# Changing a nanobody against a HigA antidote protein

The target is a HigA-family addiction module antidote protein from Chlamydiota, or possibly one domain of it. All structures and outcomes here are computed, with each change judged by comparing predicted interfaces, and nothing is measured.

Target sequence: MMVRKRKPTHPGIILEEHYIKPLKITKSFLADSVGISRNTLYKILKKESRITAEVAIRLAKALRTTPELWLNLQQQYDVWEAEHNKEIHSENIRPIVPLAAISYR

The starting design is a 117-residue nanobody: QVQLQESGGGLVQPGGSLRLSCAASGSTISGNIVGWYRQAPGKQREPVAISLDNGSPHYAEPVKGRFTISRDNAQNKVYLQMNSLKPEDTAVYYCWLHLSDTGKSSWGQGTQVTVSS

In silico complex, binder last:
């Protein structure tokens, strides 16, 4: 039985609620520090733009995290969005790899 | 109402170990994001560790390799194993829970860790 996956938290929410706010830094200071425009940062925080690999590396250096934190958050969000977008039509794709070959854990 | 209760803090010598525990009630940690902050006297709160909703752990640079975040979804608890403790790890440690479905975050009241030679 498959457990239904809830909508993942966008990395912009984690960035704002658990880094920007607790560290008491301004959004302008963060944007300058990582070399992105304020508009780009605001879009990430509003869930209107994704965190790219380059931005993830810059955030990791500035905030002393890993790039993987941001990339994993973004990947989970992107996969969920794609799975719940009916225009992807993934339901029509049939497996070509046998089930025995994918059972490795 | 979500409530978080930390325990396991205390006084320990440099190089020692402690295991912090955080019991959650009012909501499940399963499928949600959990983590730990710390706040030393006179300093801002800083992130320590985060466990993503898929279980993937991530650590702040100063604690990587020494601290391990884990969870027990059946007991609804979050843990922070702290090894090779240093005086600069002295702080109040807070656990937190972020509910993916509501967007709400909750924090505990904290447990004191003191590393003193």

Numbering runs sequentially along each chain and follows no antibody scheme. The binder's CDR1 hydrogen-bonds to R6 in a basic loop near the target's N-terminus, while binder I33 rests against target I14. In CDR2, I50, L52, N54 and H58 cover the target's helical surface from E68 to Q76. CDR3 reaches target R6, T9, I14 and H18, and the framework meets target H18, Y19 and R64. Every change is made in the binder, on the best design so far.

1. S30K+L52K ranks far lower than the start. Originally, the backbone of binder S30 hydrogen-bonds to target R6, and binder L52 lies against target L73. The variant cannot be placed reliably, so its contacts are unknown. One lysine brings positive charge near a basic loop and the other brings it to a hydrophobic contact, so either could be responsible.

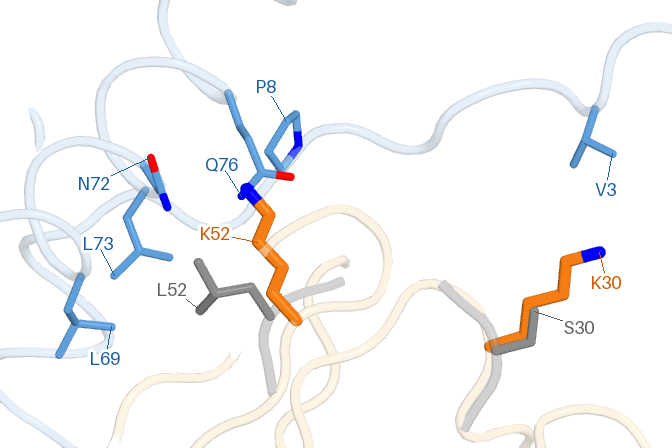
L52K and S30K are overlaid on the earlier pose near target P8, L69, N72 and L73, with old side chains gray, new ones orange and target residues blue. Here and below, any dashes link polar atoms that lie close in one sampled model; the text goes by what most predictions agree on, which may be fewer bonds.

2. S30Q+N54Q+W96L is a large predicted loss, with no dependable binding geometry. In the start, binder N54 touches target Q76, and CDR3's W96 lies against target H18. Leucine offers much less surface than tryptophan, which may matter, but the three changes cannot be separated.

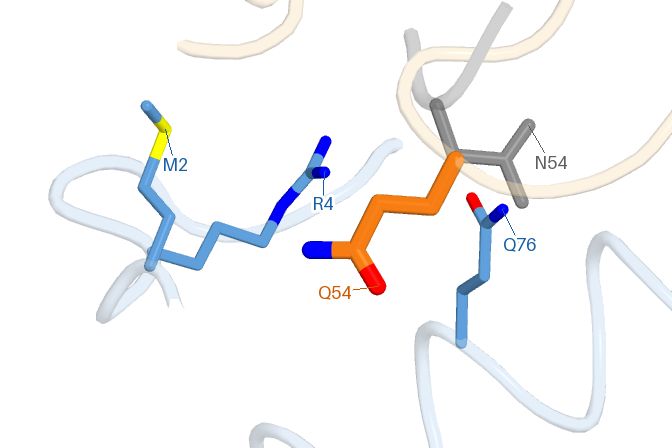
N54Q is shown with target M2, R4 and Q76.

3. D53R+D101E is predicted to bind far more weakly. Binder D53 in CDR2 only grazes target P8, T9 and Q76, while D101 in CDR3 sits against target R6. The variant reverses one charge and extends the other by a carbon. Its placement is too uncertain to show which does the harm.

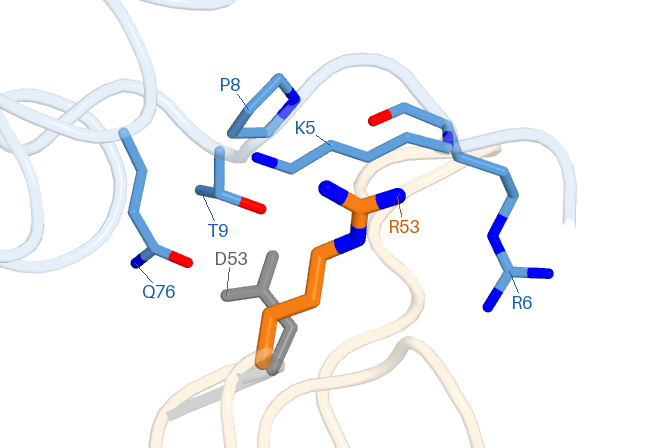
D53R is overlaid on the earlier pose beside target R6, P8, T9 and Q76.

4. D53E+S56D ranks about level with the start, which remains the best design so far. The longer glutamate at binder position 53 hydrogen-bonds to target T9, including its backbone. Position 56 only brushes target N72 as either residue. The new bonds bring no net benefit, perhaps because polar groups must give up water to form them.

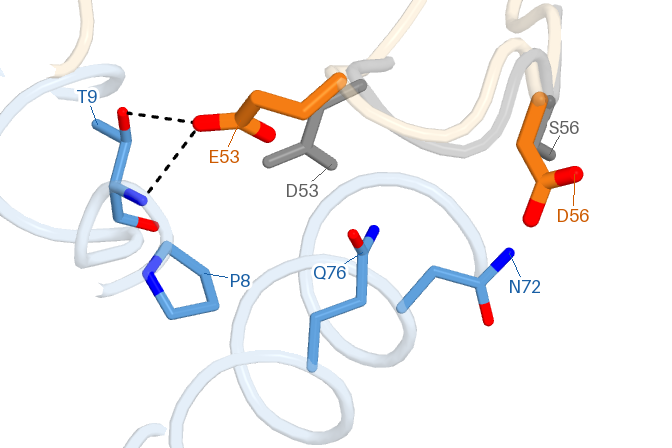
D53E and S56D appear with target P8, T9, N72 and Q76.

5. With L52F+N54S, the ranking falls a long way, and the complex has no trustworthy arrangement. The changes enlarge the binder side chain against target L73 and shorten the one against target Q76. A rigid ring may fit poorly where leucine sits, though the serine could also contribute.

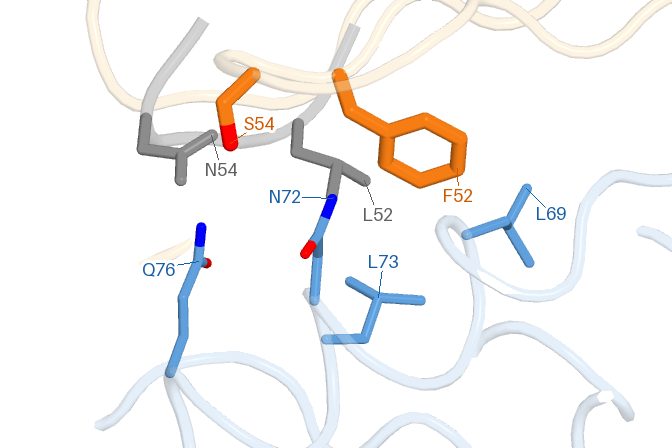
L52F and N54S are shown with target L69, N72, L73 and Q76.

6. D53R+H58F+G103D is a predicted gain and becomes the best design so far. Binder R53 lies along target P8 and hydrogen-bonds to the backbone of target R6. Binder F58 gives up histidine's hydrogen bond to target N72 but lies against that residue, E68 and L69. In CDR3, D103 touches target I13 and forms a salt bridge with target K47, where glycine made no lasting contact. Binder S100 loses its bond to target T9.

Any of the three changes could drive the gain. Since D53R is tolerated here, suspicion in variant 3 shifts toward D101E or that particular pairing.

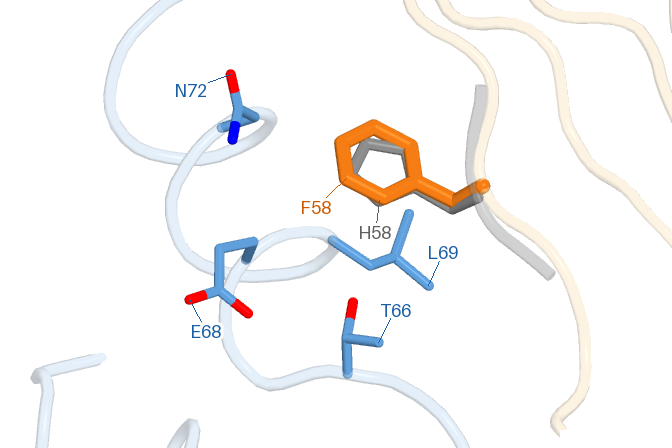
H58F is shown with target T66, E68, L69 and N72.

7. S27D+I50M ranks higher still and is carried forward. Binder S27 in CDR1 has no consistent partner, but aspartate forms salt bridges with target R4 and R6. At binder position 50, isoleucine's contact with target L69 gives way to methionine's with target I14. Both charge pairing and a flexible hydrophobic side chain plausibly help, despite lost contacts from binder S30 to target R6 and from binder W107 to target H18.

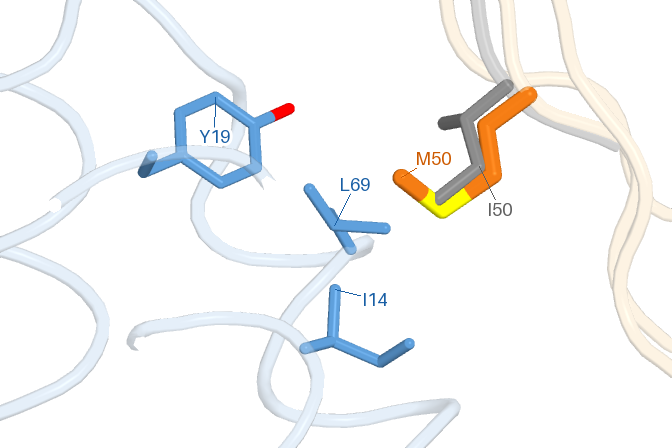
I50M appears with target I14, Y19 and L69.

8. N32T+R53Y is predicted to bind more weakly than the best design so far. Binder T32 touches target R6 as asparagine does. Binder Y53 keeps arginine's contacts with target P8 and Q76 but loses the hydrogen bond to the R6 backbone. Although CDR1 gains backbone bonds to target R6, binder D101 and D103 lose close contact with target R6 and I13, respectively. The cost may therefore be spread across the interface.

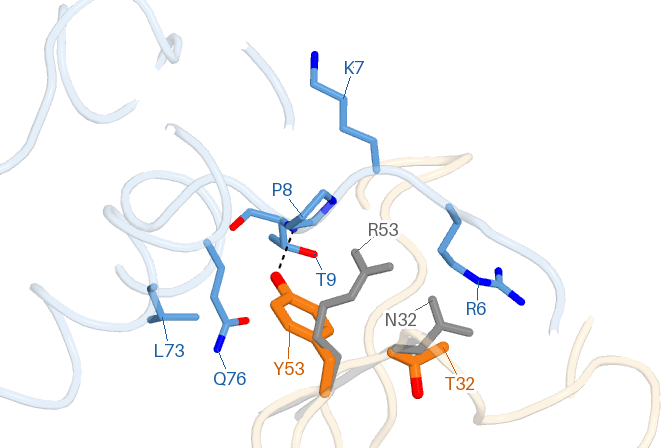
R53Y and N32T are shown with target R6, P8, T9 and Q76.

9. R53Y+D101Y also ranks lower. This time binder Y53 replaces arginine's bond to the target R6 backbone with hydrogen bonds to target T9. Binder Y101 still lies against target R6, but it cannot make the salt bridges that D101 forms with target R4 and R6. Losing that charge is a plausible cause, though R53Y is present in both this variant and the previous one.

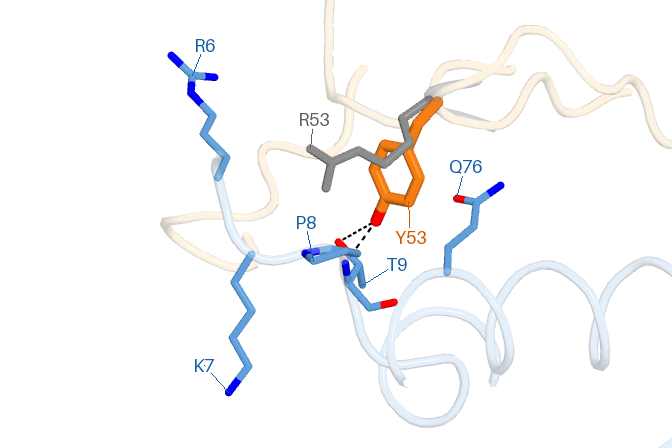
R53Y appears with target R6, P8, T9 and Q76.

10. G31D alone yields a predicted gain, making it the best design so far. Glycine at this CDR1 position only skims target R6, whereas aspartate lies against it and forms a salt bridge with target R4. The backbones of binder S30 and R53 also gain hydrogen bonds to target R4, although R53's positive charge now sits close to that arginine. This isolated change supports the idea that the basic loop welcomes acid from CDR1.

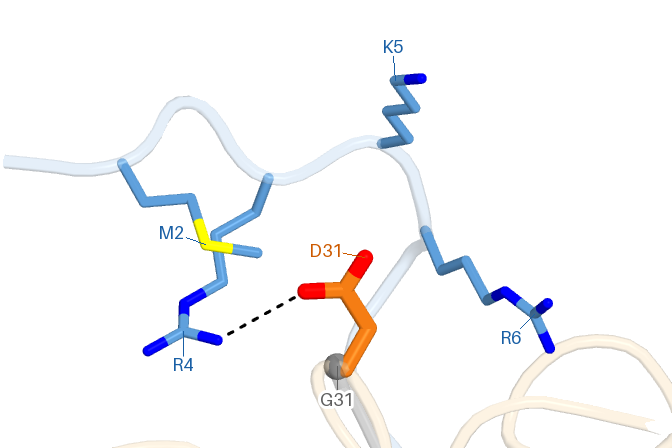
G31D is shown with target M2, R4, K5 and R6.

11. R53D leaves the ranking essentially unchanged and is not kept. Restoring the binder's aspartate turns a like-charge encounter with target R4 into a salt bridge and adds a hydrogen bond to target Q76. However, arginine's contacts with target P8 and the R6 backbone disappear, as do the links from binder S30 and D31 to target R4. The two aspartates may compete for one partner, so the new salt bridge merely replaces an old one.

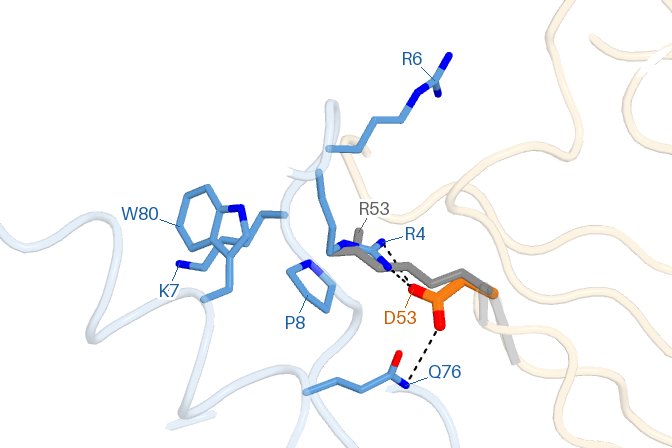
R53D appears with target R4, R6, P8 and Q76.

12. L52N+H98N brings a steep predicted loss, and no reliable complex emerges. In the best design so far, binder L52 covers target N72 and L73, and CDR3's H98 rests on target T9. Asparagine is more polar than leucine and smaller than histidine, so both contacts could suffer.

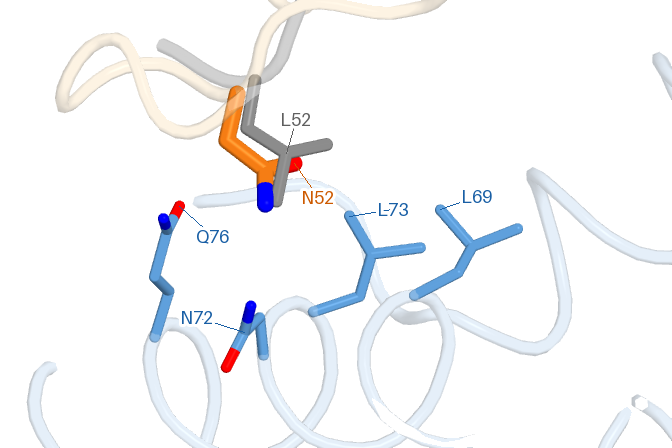
L52N is shown with target L69, N72, L73 and Q76.

13. N32G+I33V is predicted to bind more tightly and takes over as the best design so far. Binder N32 makes only glancing contact with target R6, and glycine makes no stable contact. The smaller V33 keeps isoleucine's contact with target I14 and adds target T9. Binder D31 gains a salt bridge with target R6, and framework Y37 engages target P22 and the H18 backbone, while binder Q44 and P47 lose their contacts with target K24 and Y19. Trimming CDR1 may let the binder settle differently, but neither change is tested alone.

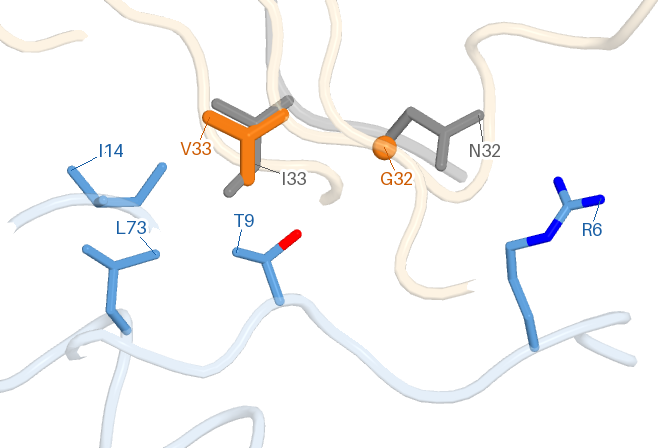
I33V and N32G appear with target R6, T9, I14 and L73.

14. L52F+F58M ranks far below the best design so far. Binder F52 keeps leucine's contacts with target N72 and L73 but trades Q76 for L69. Binder M58 keeps target E68 and L69 but loses N72. Further away, binder V33 parts from target I14, and binder Y37 from target P22. The ring at position 52 may push the binder out of register, although removing the ring at 58 could matter too.

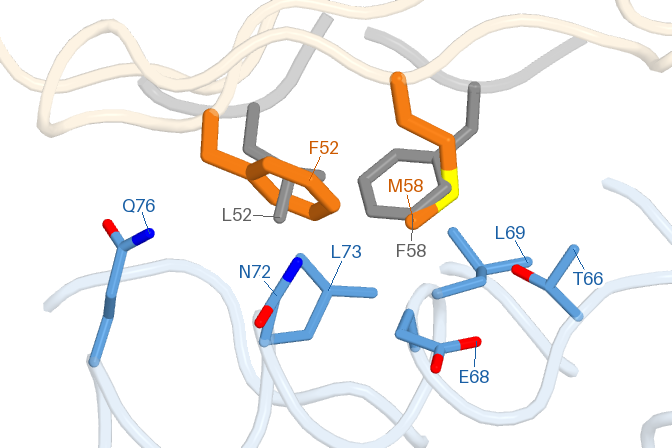
L52F and F58M are shown with target E68, L69, N72, L73 and Q76.

15. R53F+S105R is a predicted loss. Binder F53 touches target R4 and Q76 but lacks arginine's contact with target P8 and its bond to the R6 backbone. In CDR3, R105 exchanges serine's hydrogen bond to target H18 for a salt bridge with target E17. Binder S30 and D31 also lose their bonds to target R4, so a weaker hold on the basic loop may outweigh the new charge pair.

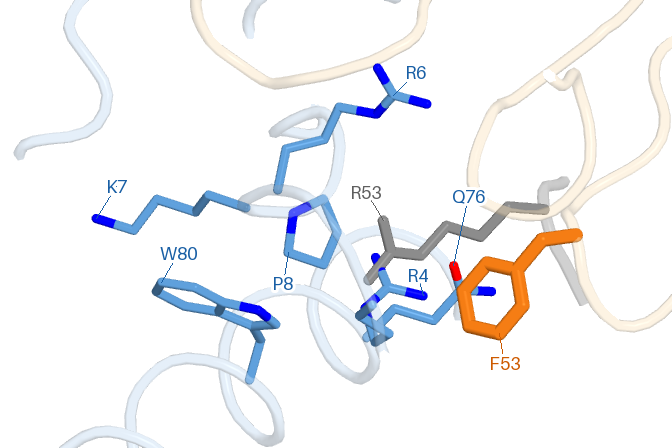
R53F appears with target R4, R6, P8 and Q76.

16. S30T makes no clear difference to the ranking and is not kept. The backbone hydrogen bond from binder position 30 to target R4 fades to a light touch, and binder D31 loses its salt bridge with target R6. These contact changes do not explain the level outcome.

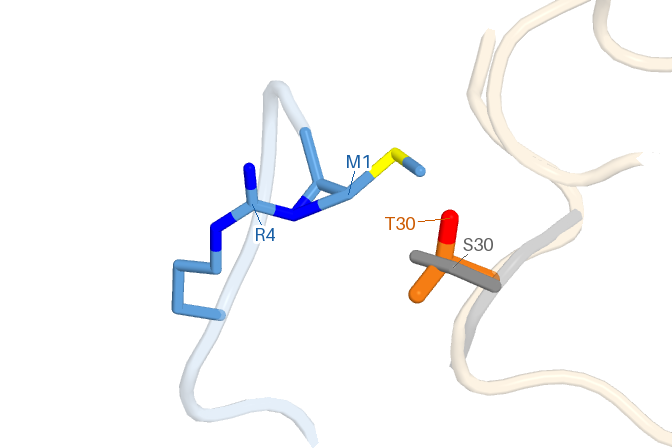
S30T is shown with target M1 and R4.

The best design overall is variant 13, which ranks far higher than the start and has a confidently predicted interface. It carries S27D+G31D+N32G+I33V+I50M+D53R+H58F+G103D.

Final sequence: QVQLQESGGGLVQPGGSLRLSCAASGDTISDGVVGWYRQAPGKQREPVAMSLRNGSPFYAEPVKGRFTISRDNAQNKVYLQMNSLKPEDTAVYYCWLHLSDTDKSSWGQGTQVTVSS

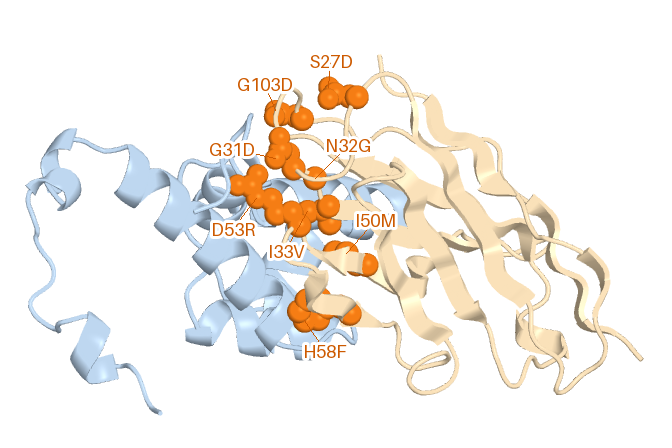
The whole final complex is shown with the target pale blue, the binder pale orange and the side chains that differ from the start as orange spheres.

Against this target, the predictions favor acidic side chains facing the basic loop. Binder D27, D31 and D101 form salt bridges among target R4, K5 and R6, and D103 pairs with target K47. G31D is the only gain traced to a single change.

They also favor closely fitted hydrophobic side chains on the helices: binder V33 and M50 at target I14, L52 at target N72, L73 and Q76, and F58 at target E68, L69 and N72. A small residue at binder position 32 accompanies this fit. Binder Y37, W96, S105 and W107 surround target H18, while binder H98 holds target T9.

The predictions argue against replacing binder L52 or D101, or placing an aromatic ring at position 53, where arginine and aspartate rank alike. Every such variant ranks lower, though each includes another change. They also give little reward for a new salt bridge or hydrogen bond that displaces existing ones.